User: The target is a Streptomyces N-acetyltransferase, or possibly one domain of it: MVGRLAVVTTQSPIAWRKLVYQVARMPQKENHYDFRSWFHLGELEVTADNVRAYLLKANGCVIGYLAAPDISQHRRWDLVDGSWYGDQDDTLRPRIILVWVADAYRRQGVGSTLVQALADGFGCQVADVSWSAPISDAGRRLACRLSPEGIWAG

The starting design is a 65-residue minibinder: SKAKVSLEELADVVDPIIFWGATPEEAEQLRYYLKQGDKEAVLDLAEKIIKETNPHYYYYLKELR

Modelled complex:
């Protein structure tokens, strides 16, 4: 069964934005992330001009989600050393601030599907997507598979 | 002035509820109630679908009444 994808943006109805906000809070319990709530698709707070959130549904439930605001300040980040290098790049890029995959669906391409959808929706290559630092262990493994030569980050 | 939740606003609510966890039968029932303008039936079924799996969203639905 192929999953269904929903895309929610800052222009989407508030009912959709509130759903994405609630889903975005789930990983804090599973993965001990500290997801700063400055990113809101709800009515409480919107701090970026364009935010895209993706929900992937399969087998009657949401099994993955990703959220990414458009950000204009990035640098190269070495996934092995965990260090910054090169000059600041001012190209507007979507920056992944949250990606979650349900445990039962890990290693089935859910994360890759979400990142590809983000790149397609923005109009860039997967290698041009930015990642929020610090990156979780799970996020780093995904980024290494998708962009083995390093990533844009900030 | 308008009643509390409009049918247009409820249509905006039905879509994410169906996406979240409605069975095909529940999705058909939600759309039917919406077409009939039965706001309370829409909200009752939406709350049933969401309560156990997303209680924070359930409280949002309560506020729409």
């Amino acid at each position: 069964m192929v999953g269904r994808l929903a895309v929610v943006t800052t222009q989407s109805p508030i009912a959709w934005r509130k759903l994405v906000y609630q889903v975005a809070r789930m990983p804090q319990k599973e993965n001990h992330y500290d997801f700063r709530s400055w990113f809101h698709l709800g009515e409480l707070e919107v701090t970026a001009d364009n935010v895209r959130a993706y929900l992937l549904k399969a087998n009657g439930c949401v099994i993955g989600y990703l959220a990414a605001p458009d950000i204009s300040q990035h640098r190269r980040w070495d996934l092995v050393d965990g260090s910054w290098y090169g000059d600041q790049d001012d190209t507007l890029r979507p920056r992944i601030i949250l990606v979650w995959v349900a445990d039962a669906y890990r290693r089935q391409g859910v994360g890759s599907t979400l990142v590809q959808a983000l790149a397609d929706g923005f109009g860039c290559q997967v290698a041009d997507v930015s990642w929020s630092a610090p990156i979780s262990d799970a996020g780093r493994r995904l980024a290494c598979r998708l962009s083995p030569e390093g990533i844009w980050a900030g | 002035s308008k009643a509390k939740v409009s049918l247009e606003e409820l249509a905006d609510v039905v879509d994410p509820i169906i996406f979240w966890g409605a069975t095909p039968e529940e999705a058909e029932q939600l759309r039917y109630y919406l077409k009939q303008g039965d706001k309370e039936a829409v909200l009752d079924l939406a709350e049933k679908i969401i309560k156990e799996t997303n209680p924070h969203y359930y409280y949002y639905l309560k506020e729409l009444r």

Where is the site?

Expert: On the target, it spans a helical stretch from Ile14 to Met26, strand residues including Arg4, Ala6, Leu55, Lys57 and Val62, and the loop residues Pro13 and Gly60. All structures here, and all judgments of stronger, weaker or unchanged binding, are computed rather than measured. Each variant makes a substitution in the binder and is compared with the baseline, the best design so far.

User: Tyr60, in binder helix 4, rests against the target's Ala15 and Lys18. Is p.Tyr60Asp beneficial, detrimental or neutral?

Expert: Strongly detrimental, by prediction. No reliable bound arrangement emerges. A short, charged aspartate probably cannot replace the ring's cover over the target's alanine and the hydrocarbon part of its lysine.

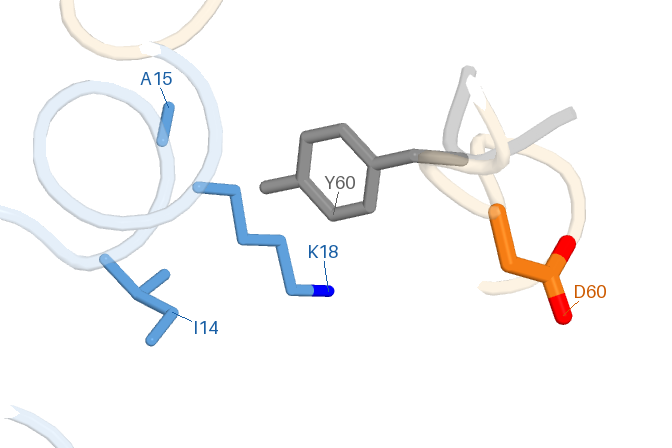
The p.Tyr60Asp substitution, with the old side chain gray, the new one orange, and target Ile14, Ala15 and Lys18 blue. The close-ups each come from a single predicted structure, whose polar contacts are dashed; the text goes by what most predictions agree on, which may be fewer bonds.

User: Phe19, in binder helix 1, sits among target Arg4, Ala6, Trp16, Leu55, Lys57 and Val62, with a backbone hydrogen bond to Lys57. Does p.Phe19Lys make the binder less effective?

Expert: Yes, it is predicted to be far less effective, and its placement becomes uncertain. This largely nonpolar pocket is bordered by positive residues, so it likely disfavors another positive charge.

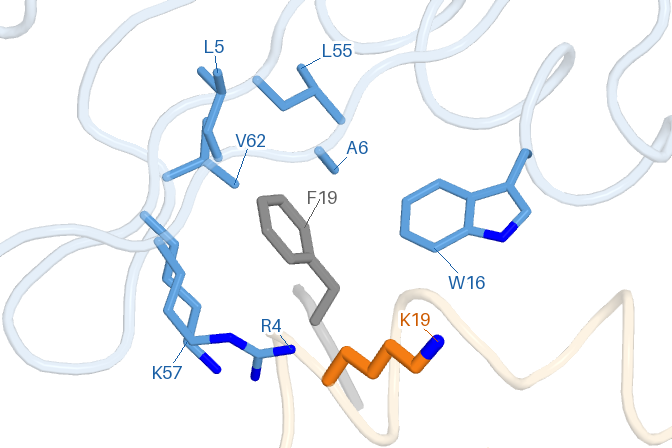
The p.Phe19Lys variant laid onto the earlier pose, with target Arg4, Leu5, Ala6, Trp16, Leu55, Lys57 and Val62.

User: Trp20, also in binder helix 1, covers target Leu19, Val23, Met26 and Val62. After p.Trp20Leu, does the binder attach better?

Expert: No, it is expected to attach much less well. Leucine reaches only target Leu19. Binder Ile18 also loses its backbone hydrogen bond to target Lys57, and binder Phe19 leaves target Val62, suggesting that the large indole helps seat its neighbors.

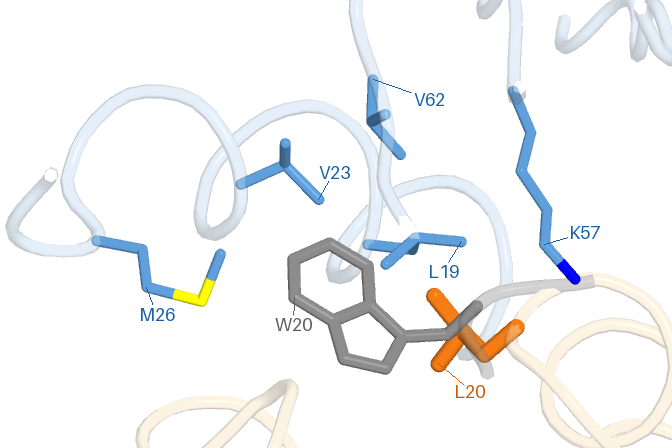
The p.Trp20Leu substitution beside target Leu19, Val23, Met26, Lys57 and Val62.

User: Which label fits p.Trp20Phe, which offers that same hydrophobic patch a different ring?

Expert: Severely detrimental in the prediction, with no dependable pose. Being aromatic appears insufficient; the patch probably needs tryptophan's reach and shape.

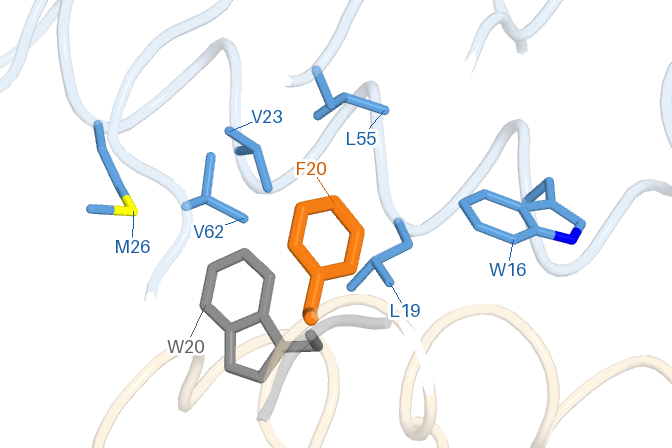
The p.Trp20Phe substitution with target Trp16, Leu19, Val23, Met26, Leu55 and Val62.

User: Val13, in binder helix 1, touches target Ala15. Does p.Val13Ala weaken binding?

Expert: Yes, predicted binding is far weaker, and the complex cannot be modelled reliably. Opposite a residue as small as alanine, valine's branches may be needed to close the gap between the helices.

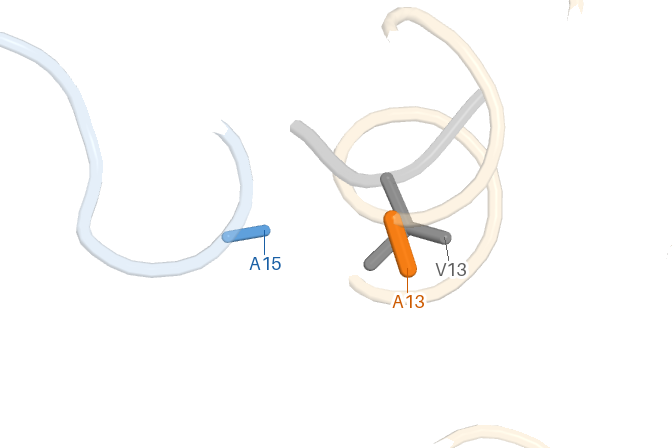
The p.Val13Ala substitution beside target Ala15.

User: Ile18, in binder helix 1, makes a backbone hydrogen bond to target Lys57. Does p.Ile18Asp improve attachment?

Expert: No, computed attachment is much poorer, with no convincing pose. The contacts do not explain this, since aspartate could make the same backbone bond. Its low helix propensity may disturb the binder itself.

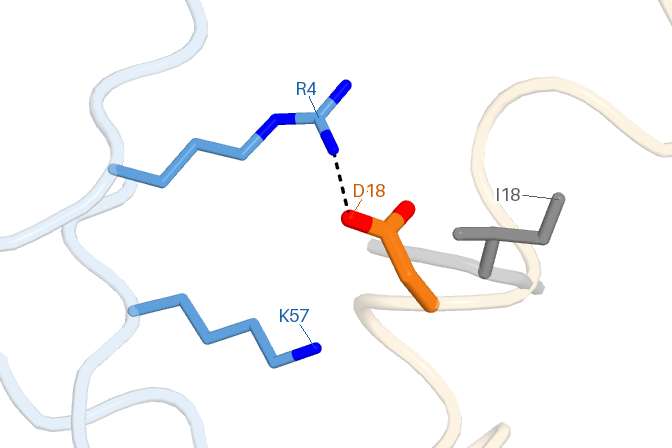
The p.Ile18Asp substitution with target Arg4 and Lys57.

User: How would you label p.Phe19Leu, replacing the ring that sits between target Trp16 and the strands?

Expert: Highly detrimental, as modelled. The binder has no trustworthy placement. Leucine is hydrophobic, but probably lacks the volume and flat face this pocket favors.

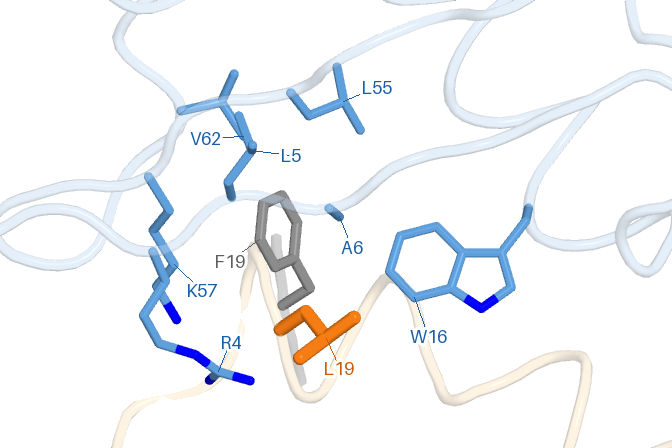
The p.Phe19Leu variant laid onto the earlier pose, with target Arg4, Leu5, Ala6, Trp16, Leu55, Lys57 and Val62.

User: Asn54, in a binder loop, only grazes target Leu19 and Gln22. Does p.Asn54Leu render the binder less effective?

Expert: No, it is predicted to be more effective, and this variant becomes the baseline. Leucine settles against target Gln22, while binder Pro16 gains contact with target Leu19 and binder Tyr57 with target Gln22. A nonpolar side chain likely closes this edge more snugly than an amide, which is costly to strip of water.

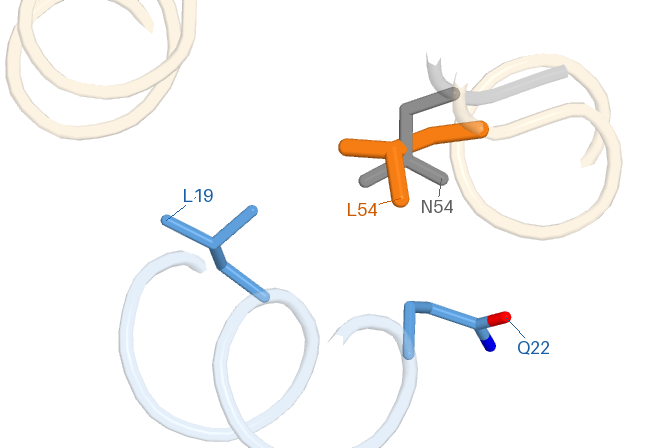
The p.Asn54Leu substitution beside target Leu19 and Gln22.

User: Ala11, in binder helix 1, has no consistent contact with the target. Does the binder attach better after p.Ala11Gly?

Expert: No, predicted attachment is about as before. Glycine makes no lasting contact either, which probably explains the tolerance. The baseline keeps alanine.

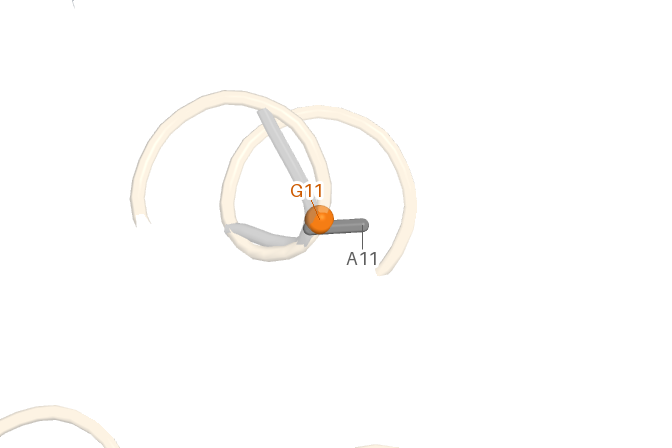
The p.Ala11Gly substitution, with no target residue near enough to draw.

User: His56, in binder helix 4, leans on target Gln22. Is p.His56Asp beneficial, detrimental or neutral?

Expert: Detrimental, by prediction. Aspartate keeps that contact, adds a backbone hydrogen bond to target Gln22 and forms a salt bridge with target Arg25; binder Leu54 also reaches target Leu19. However, binder Tyr57 loses its hydrogen bond to the target's Ala15 backbone and its contact with Gln22. The new polar interactions may not repay that disturbance.

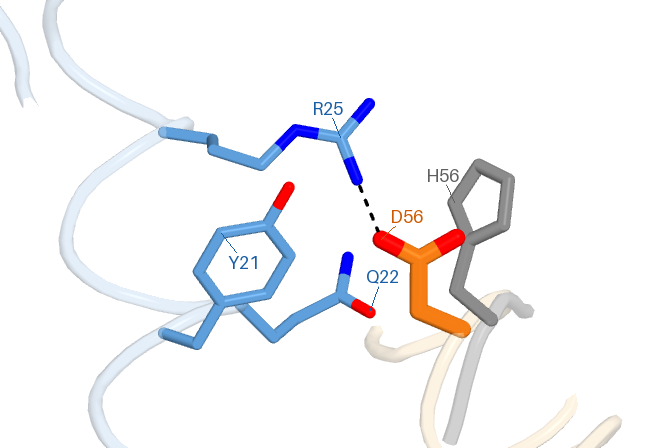
The p.His56Asp substitution with target Tyr21, Gln22 and Arg25.

User: Pro16, in binder helix 1, now touches target Ala15, Trp16 and Leu19. Is binding less effective with p.Pro16Ala?

Expert: No, it is computed to be more effective, so Ala16 joins Leu54 in the baseline. Alanine touches only target Trp16, but binder Glu9 now meets target Ile14, and binder His56 hydrogen-bonds to target Arg25. A small residue that restores the backbone NH may let the helix settle more favorably.

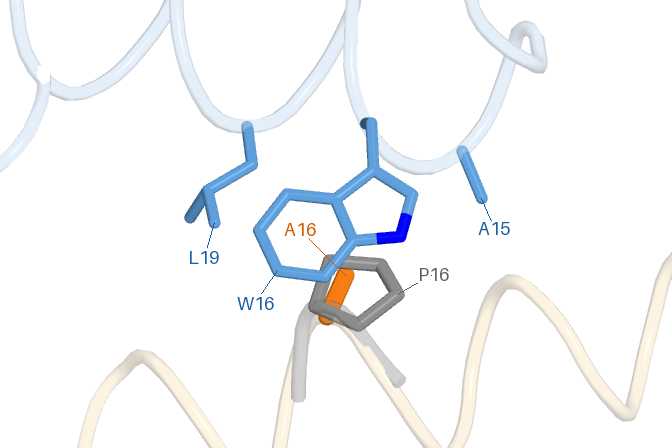
The p.Pro16Ala substitution beside target Ala15, Trp16 and Leu19.

User: With that alanine resting on target Trp16, does p.Ala16Met make the binder attach better?

Expert: No, it is expected to attach far less well. Methionine touches target Trp16 and Leu19, and binder Leu54 also reaches the latter. Yet binder Asp15 parts from target Trp16, binder Phe19 from target Val62, and binder His56 loses its hydrogen bond to target Arg25. Bulk here probably acts as a wedge.

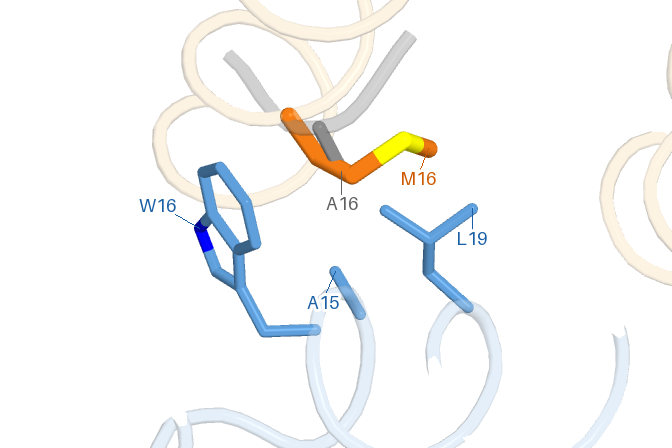
The p.Ala16Met substitution with target Ala15, Trp16 and Leu19.

User: Binder Phe19 still fills its pocket beside target Trp16. Which label does p.Phe19Leu earn on the current baseline?

Expert: Again strongly detrimental in the prediction. Leucine retains target Ala6, Trp16 and the backbone bond to Lys57, but loses packing against Arg4, Leu55, Lys57 and Val62. Binder Asp12 gains a backbone hydrogen bond to target Trp16 and binder Leu54 meets target Met26, while binder Glu9 leaves target Ile14. These shifts apparently cannot compensate for an underfilled pocket.

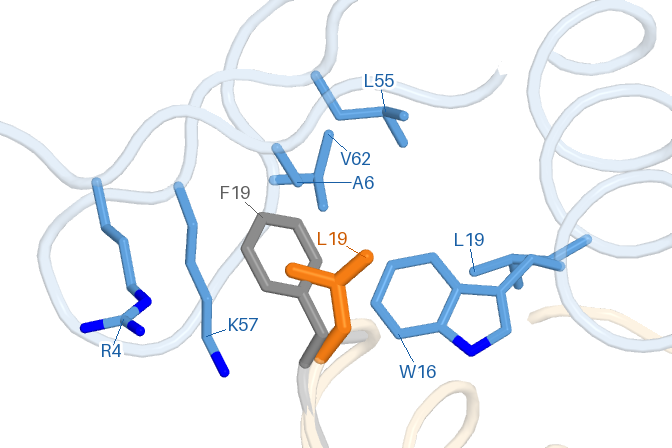
The p.Phe19Leu substitution among target Arg4, Ala6, Trp16, Leu19, Leu55, Lys57 and Val62.

User: Binder Trp20 still spans target Leu19, Val23, Met26 and Val62. Does p.Trp20Met make the binder less effective?

Expert: Yes, less effective, as modelled. Methionine keeps those partners except target Met26, which binder Leu54 now touches. Its flexible chain may follow the patch better than leucine or phenylalanine, without matching the indole's breadth, though those variants come from an earlier baseline.

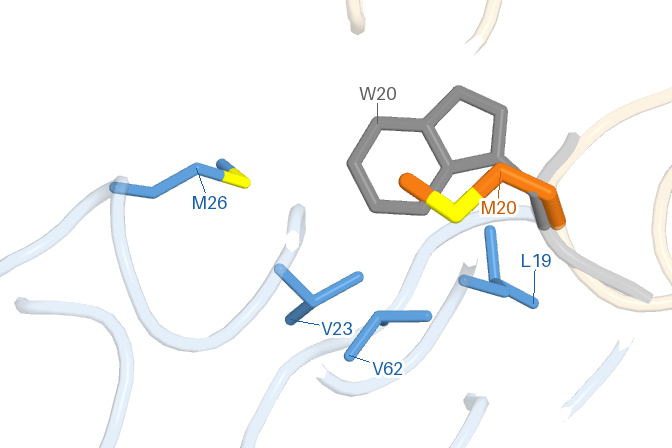
The p.Trp20Met substitution beside target Leu19, Val23, Met26 and Val62.

User: Asp15, in binder helix 1, lies against target Trp16. Is attachment better after p.Asp15Glu?

Expert: No, it is predicted to stay about the same, and the baseline keeps aspartate. Glutamate preserves the charge and only brushes target Trp16, suggesting that close packing here matters little.

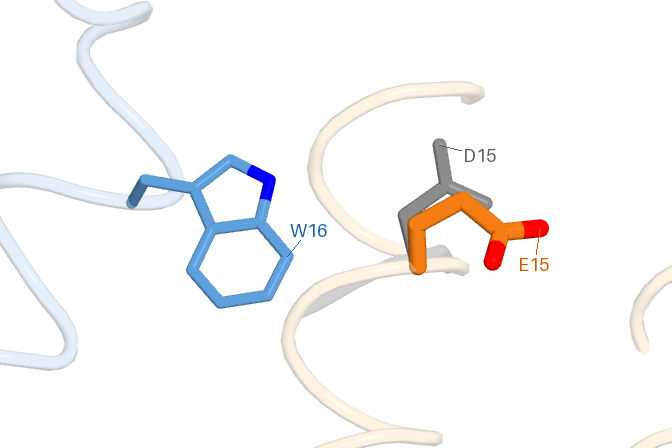
The p.Asp15Glu substitution beside target Trp16.

User: Tyr57, in binder helix 4, hydrogen-bonds to the target's Ala15 backbone and lies against its Lys18 and Leu19. What is the label for p.Tyr57Arg?

Expert: Severely detrimental, by prediction. Arginine merely skims target Gln22, and binder Tyr58 takes over the old tyrosine's contacts. Binder His56 loses target Gln22 and Arg25, and binder Glu9 loses target Ile14. The helix seems to shift to put another tyrosine in that spot, at its neighbors' expense.

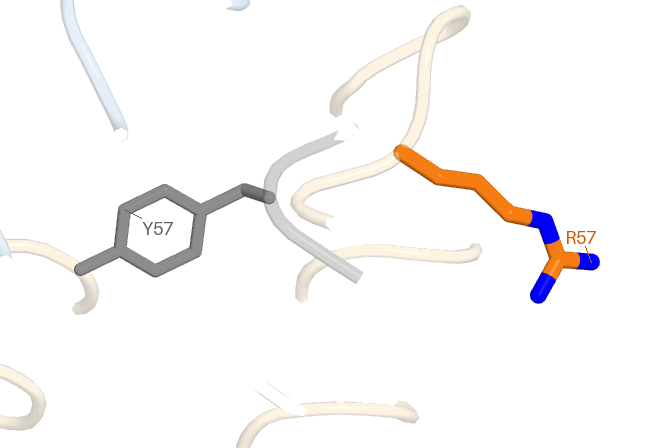
The p.Tyr57Arg substitution, with the old binder laid onto the new pose and no target residue near enough to draw.

User: Does p.Tyr57Ala, removing that same ring from target Ala15, Lys18 and Leu19, weaken binding?

Expert: Yes, expected binding is far weaker, and no credible complex emerges. Together with the arginine variant, this suggests a need for tyrosine, although neither separates the ring's contribution from the hydroxyl's.

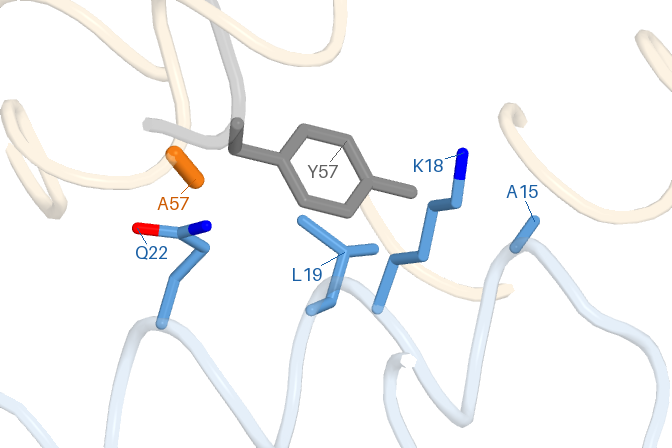
The p.Tyr57Ala substitution with target Ala15, Lys18, Leu19 and Gln22.

User: Binder Phe19 has target Arg4 and Lys57 among its pocket contacts. Does the binder attach better with p.Phe19Asp?

Expert: No, predicted attachment is much worse, and the pose is unresolved. Nearby positive charges probably cannot offset losing the ring and burying a carboxylate. Neither charge appears to suit this pocket.

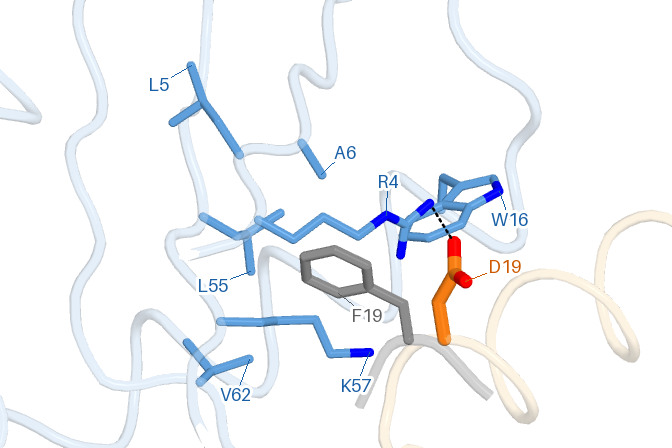
The p.Phe19Asp substitution among target Arg4, Leu5, Ala6, Trp16, Leu55, Lys57 and Val62.

User: Leu54, in the binder loop, rests on target Gln22. Is p.Leu54Met beneficial, detrimental or neutral?

Expert: Neutral, as computed, so leucine stays. Methionine touches target Leu19 and Gln22, while binder His56 gains target Tyr21 and binder Tyr60 gains target Ile14. Either nonpolar side chain seems adequate, and the added contacts bring no clear predicted benefit.

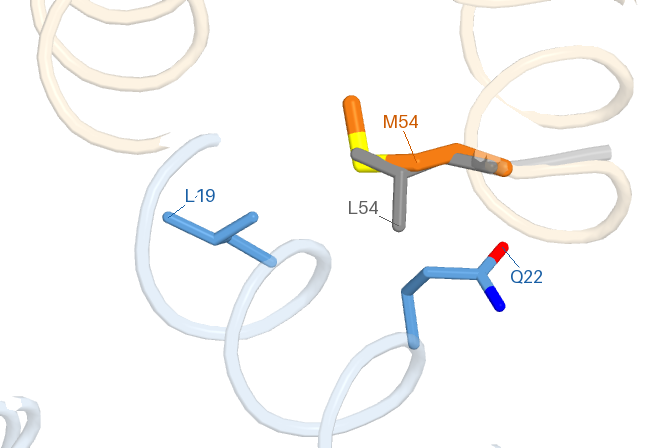
The p.Leu54Met substitution beside target Leu19 and Gln22.

User: Which design is best overall?

Expert: The one carrying p.Pro16Ala/p.Asn54Leu, which is predicted to bind far better than the starting design and has a confidently modelled interface.

Its sequence is: SKAKVSLEELADVVDAIIFWGATPEEAEQLRYYLKQGDKEAVLDLAEKIIKETLPHYYYYLKELR

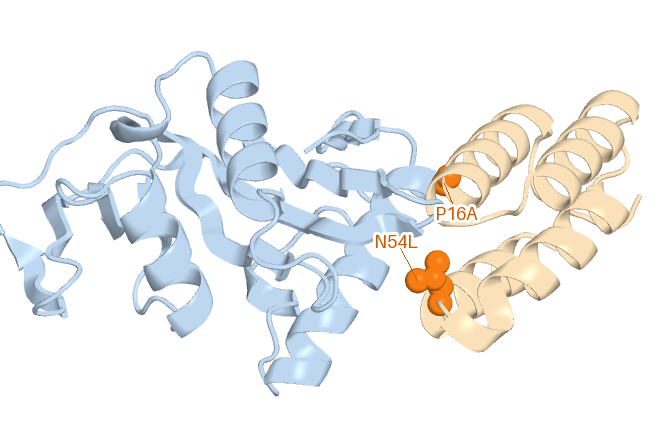
The whole final complex, with the target pale blue, the binder pale orange and the side chains that differ from the start as orange spheres.

User: What does this target want from a binder?

Expert: The predictions favor an interface carried by aromatic side chains. From binder helix 1, Phe19 fills the pocket between target Trp16 and the strands, and Trp20 covers target Leu19, Val23, Met26 and Val62. From binder helix 4, Tyr57 and Tyr60 lie around target Ala15 and Lys18, with Tyr57 hydrogen-bonding to the target's backbone.

Around these anchors, they favor keeping the binder's Val13 and Ile18, with a small alanine at position 16, leucine or methionine at 54, and histidine over aspartate at 56. Binder positions 11 and 15 tolerate the modest changes tried.

They argue against shrinking or charging the aromatic anchors, crowding binder position 16, and accepting a new salt bridge that unsettles an anchor. Extra contacts appear worthwhile only when the aromatic residues stay seated.